Designing a minibinder against a Thermoanaerobacteraceae lipoprotein

A phenylalanine stands among isoleucines and tyrosines on the strands of this target, a lipoprotein from Thermoanaerobacteraceae. Beside these strands lie a loop carrying cysteines and a histidine, and another rich in asparagine and lysine. The starting binder was a helical protein of 68 residues. All structures and binding outcomes described here were estimated by computation, and none was measured.

Target sequence: MKKLRRFIAILLSSIFLFAGCSKKAIVKNINGVKMFPASVYKDLGYKLEQCPSCHNIFYITKGDTKVILTLNSGYIFVNKNGYIEKTNIIKKDGEIYIPVTALKELPDGRRIMKLIGK

Starting binder: QESPREIVEELIRQKASEEEIYRVFERVYRQNPDSVEEVFALFLDTVSDKEDYERAGRVYKKVEKKFQ

The binder met the target mainly through its third and fourth helices, with F40 and Y53 both lying against that phenylalanine, target F77. Each change was made to the binder and judged against the working design, the best found up to that point.

The first design carried D45S. In helix 3, D45 had rested against target C54 and I57 and hydrogen-bonded to the backbone of target H55 and N56. Predicted affinity decreased. Serine kept the I57 contact and a backbone hydrogen bond with N56 but lost C54 and H55, while binder E54 parted from target I84. A short hydroxyl probably could not replace a carboxylate along this loop.

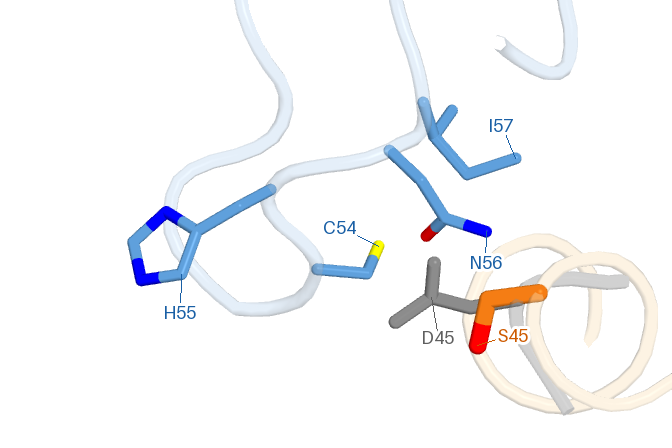
D45S beside target C54, H55, N56 and I57, with the old side chain in gray, the new one in orange and target residues in blue. Only one of the repeated predictions is pictured each time, with dashes for its possible hydrogen bonds; a bond that most other predictions lack is treated as absent in the text.

Next came E37N, replacing a helix 3 glutamate that formed a salt bridge with target K66. The result was a large decrease in predicted affinity. The binder adopted a different pose, with N37 against target F77 and hydrogen-bonded to the backbone of N79 and K80. The salt bridge may have helped fix the original orientation.

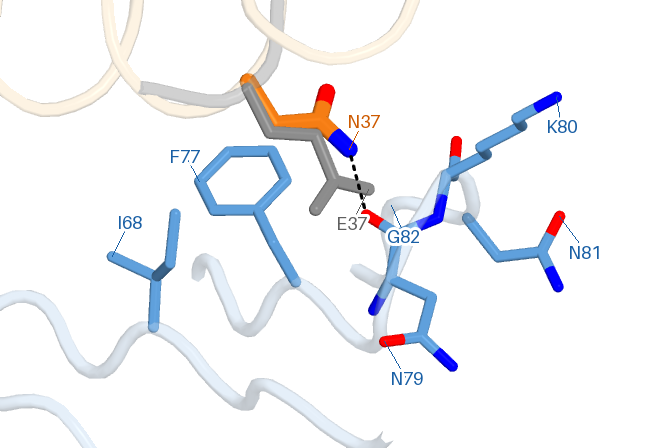
E37N near target F77, N79 and K80, with the old binder laid onto the new pose.

D45N exchanged the aspartate at the target's H55 and N56 backbone for an amide of nearly identical size. Predicted affinity fell sharply, and the binder could not be placed reliably. Backbone NH groups pair well with a carboxylate, whose oxygens both accept hydrogen bonds, so shape alone was apparently insufficient.

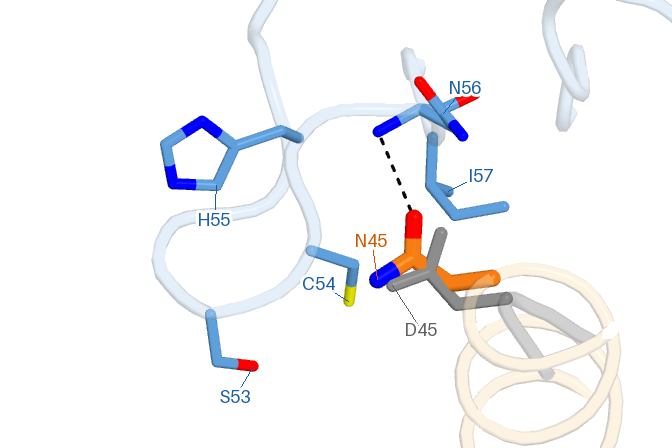
D45N beside target C54, H55, N56 and I57.

E37I put a branched hydrocarbon in place of the partner of target K66. This greatly decreased predicted affinity and left the pose uncertain. Isoleucine, like asparagine, lacks a negative charge, the likeliest common cause.

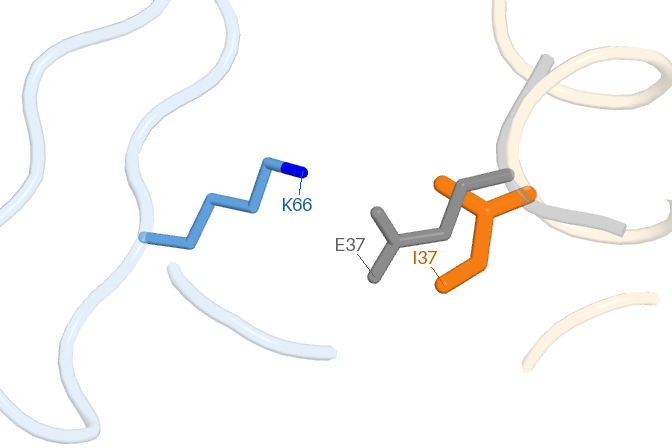
E37I near target K66, with the variant laid onto the earlier design's pose.

D45K+G57F reversed the charge facing the target's histidine loop and enlarged a helix 4 glycine that had only grazed target F77. Predicted affinity dropped steeply, with no dependable arrangement of the complex. Losing the aspartate could have sufficed, so the effect of the phenylalanine remained unknown.

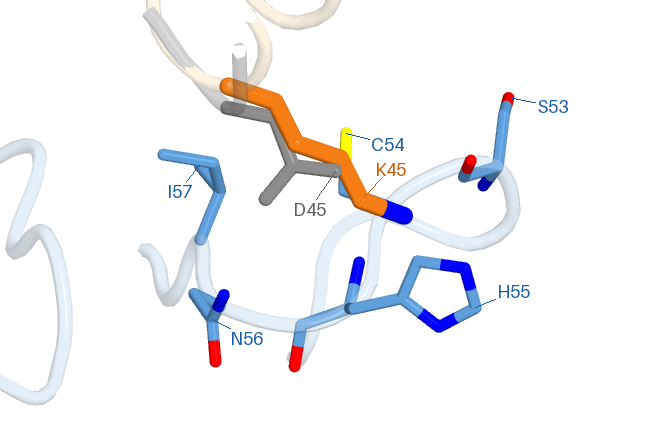
D45K near target C54, H55, N56 and I57, with the variant laid onto the earlier design's pose.

In F40M, a flexible side chain replaced the helix 3 ring that lay against target I68 and F77. A large decrease in predicted affinity followed, and no trustworthy pose emerged. Methionine is hydrophobic too, which suggested that the patch needed a broad, rigid face as well.

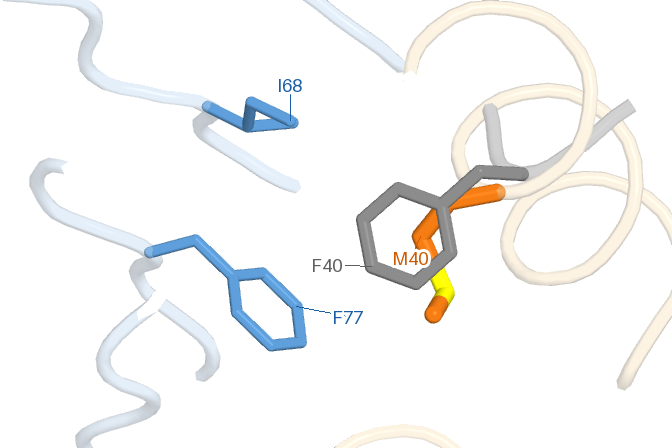
F40M beside target I68 and F77.

F40V offered the same target pair, I68 and F77, a small branched side chain. Again predicted affinity was far lower and the placement unresolved. Valine probably could not span the surface that the ring had covered.

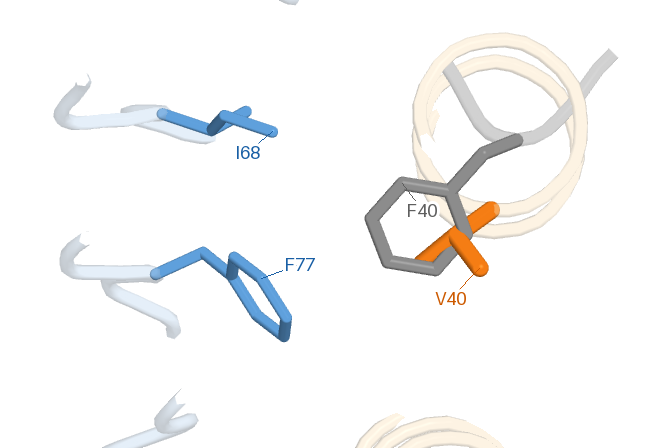
F40V beside target I68 and F77.

E37Q+D45N turned both the partner of target K66 and the aspartate at the histidine loop into amides. Predicted affinity decreased greatly, and the model settled on no convincing complex. Because D45N alone had done as much, this said little about glutamine at 37.

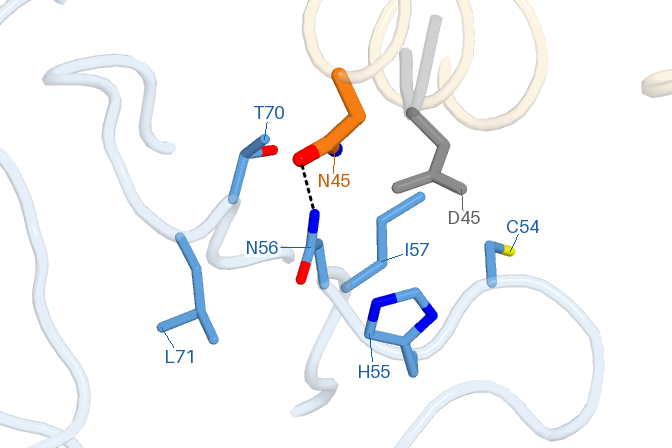
D45N near target C54, H55, N56 and I57.

A41M+L42A altered neighbors in helix 3. A41 had been in marginal contact with target C51, C54, I57 and Y59, while L42 leaned on target S53. The pair lowered predicted affinity substantially and gave no reliable pose. Crowding by methionine or loss of the leucine contact might have been responsible, but the two were not separated. The starting binder was still the working design.

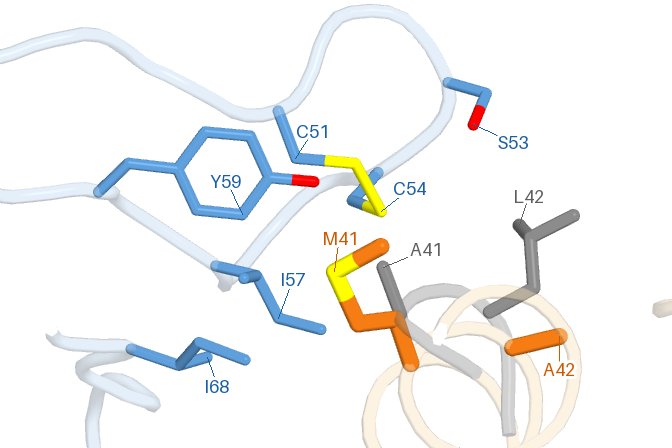
A41M+L42A near target C51, S53, C54, I57 and Y59.

A41E+K61G replaced the same lightly engaged alanine, together with a helix 4 lysine that hydrogen-bonded to target N81. Predicted affinity increased, and this became the working design. E41 lay against target I57 and Y59, hydrogen-bonded to Y59 and formed a salt bridge with K66, whereas G61 only skimmed target F77 and K80. Elsewhere, binder L44 gained target Y75 and binder Y53 gained target T70 and S73, though hydrogen bonds from binder E38, K50 and Y53 were lost. Glutamate plausibly suited a spot where a hydrophobic surface adjoins a hydroxyl and a positive charge, but neither change was tested alone.

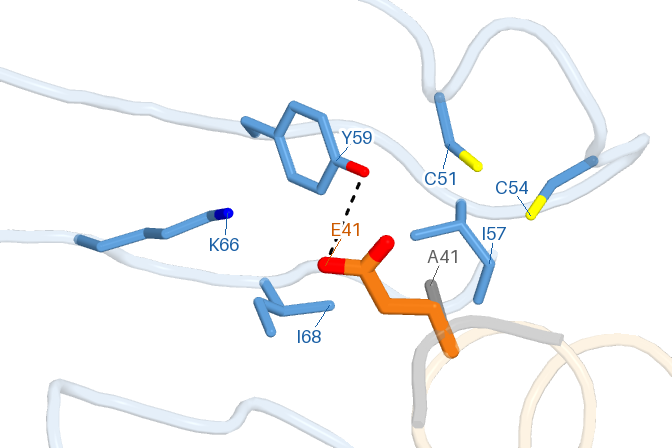
A41E among target I57, Y59 and K66.

On this background, Y53I removed the helix 4 ring that contacted target T70, S73 and Y75. The decrease in predicted affinity was large, and the binder's position became uncertain. Isoleucine presumably lacked the reach and flat face needed to cover this partly polar, partly aromatic surface.

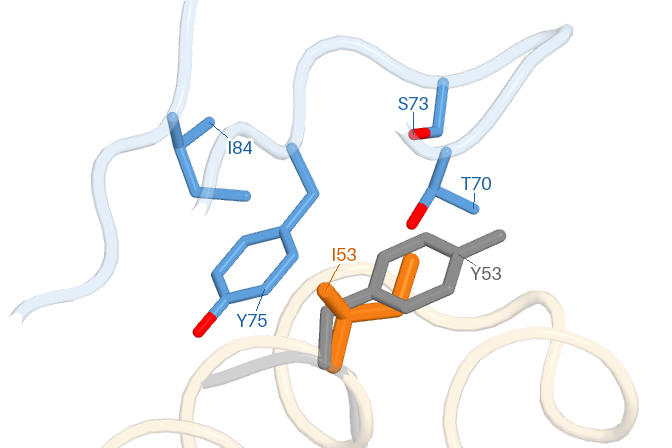
Y53I near target T70, S73 and Y75, with the variant laid onto the earlier design's pose.

D45S was then tried in the new working design, where the aspartate touched target C54, H55 and I57 and retained its backbone hydrogen bonds to H55 and N56. This time predicted affinity decreased sharply, and no credible pose was found. The added glutamate at 41 evidently did not make the carboxylate at 45 dispensable.

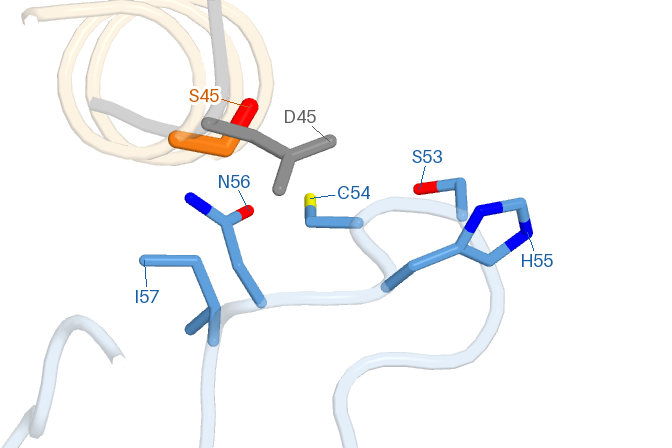
D45S beside target C54, H55, N56 and I57.

K65R lengthened a basic side chain in helix 4 that rested against target K80. Predicted affinity was essentially unchanged, and the lysine was retained. Arginine hydrogen-bonded to the backbone of K80, apparently trading one modest contact for another.

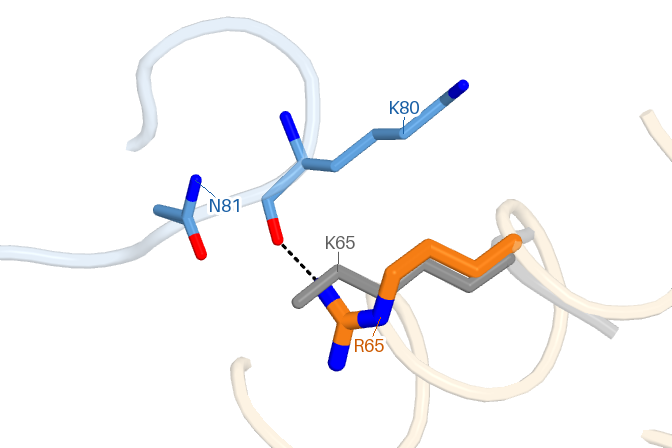
K65R beside target K80 and N81.

E64L changed the preceding helix 4 residue, a glutamate that also lay against target K80. Predicted affinity rose, and the leucine joined the working design. It kept the K80 contact and reached target F77, while binder L44 gained target I57. The glutamate had made no salt bridge, so a hydrophobic group was probably a better match for the ring and the lysine's hydrocarbon stem.

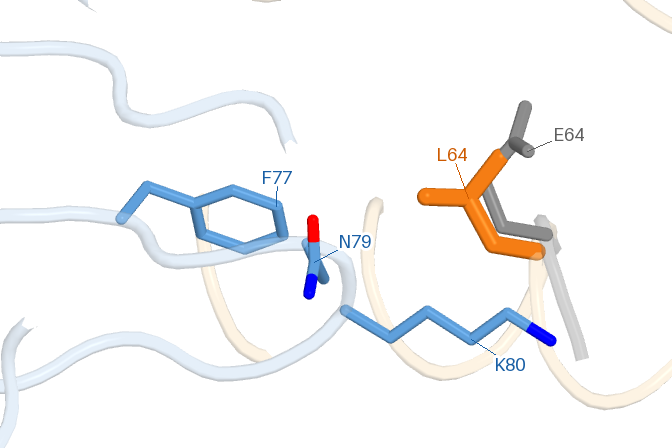
E64L near target F77, N79 and K80.

K50L replaced a helix 4 lysine that leaned on target I84. There was a steep decrease in predicted affinity. Leucine still touched I84, so the contacts did not explain the result.

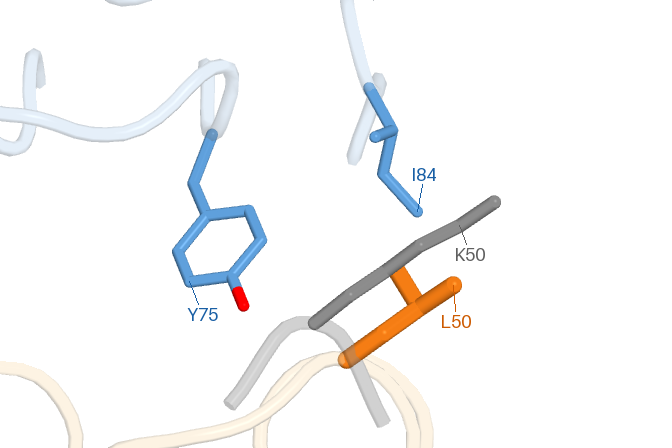
K50L near target Y75 and I84.

F40H placed a smaller, polar ring where phenylalanine met target I68 and F77. Predicted affinity declined greatly. Histidine held on to F77 but lost I68, and binder L44 lost target I57. Together with methionine and valine, it suggested that this position needed size, flatness and hydrophobicity at once.

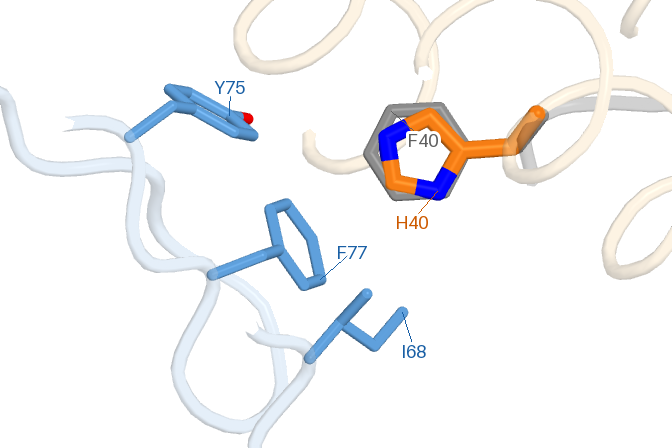
F40H near target I68, Y75 and F77.

L44P substituted proline for the helix 3 leucine lying against target I57 and Y75. Predicted affinity decreased by a wide margin, and the complex could not be modelled with confidence. Proline lacks the backbone NH that a helix requires, so it may have distorted the segment bearing binder F40, E41 and D45, besides removing the leucine's contacts.

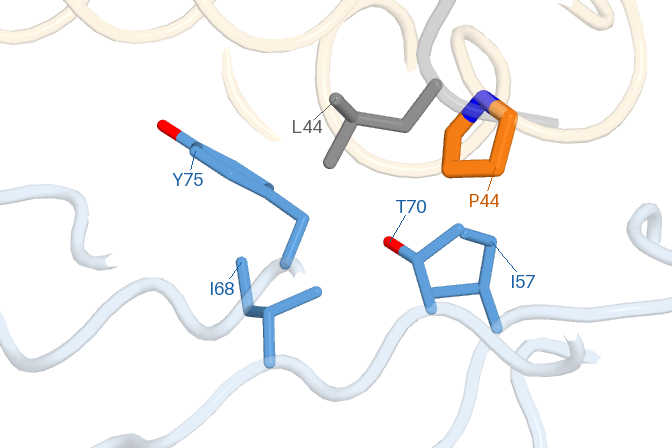
L44P near target I57, I68 and Y75, with the variant laid onto the earlier design's pose.

The best design overall was therefore A41E+K61G+E64L. Its interface was confidently modelled, and its predicted affinity was far above that of the starting binder.

Final binder: QESPREIVEELIRQKASEEEIYRVFERVYRQNPDSVEEVFELFLDTVSDKEDYERAGRVYGKVLKKFQ

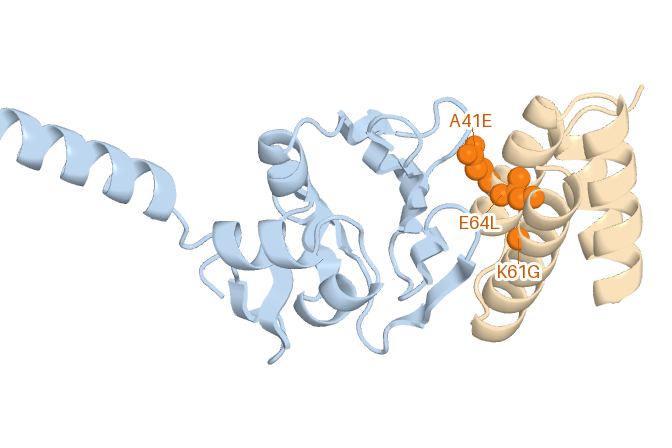
The whole final complex, with the target in pale blue, the binder in pale orange and the side chains that differ from the start as orange spheres.

For this target, the predictions favored a hydrophobic center flanked by well-placed acids. Binder helix 3 needed phenylalanine at 40 for target I68 and F77, aspartate at 45 for the backbone of target H55 and N56, and glutamate at 37 for target K66. Leucine at 44 covered target I57 and Y75. Glutamate at 41 engaged target Y59 and K66, although its benefit was seen only together with glycine at 61.

In helix 4, the predictions favored tyrosine at 53 against target T70, S73 and Y75, leucine at 64 against target F77 and K80, and lysine over leucine at 50, while 65 accepted lysine or arginine. They argued against neutralizing the acids at 37 and 45, replacing the rings at 40 and 53 with smaller or nonaromatic groups, and putting proline within helix 3.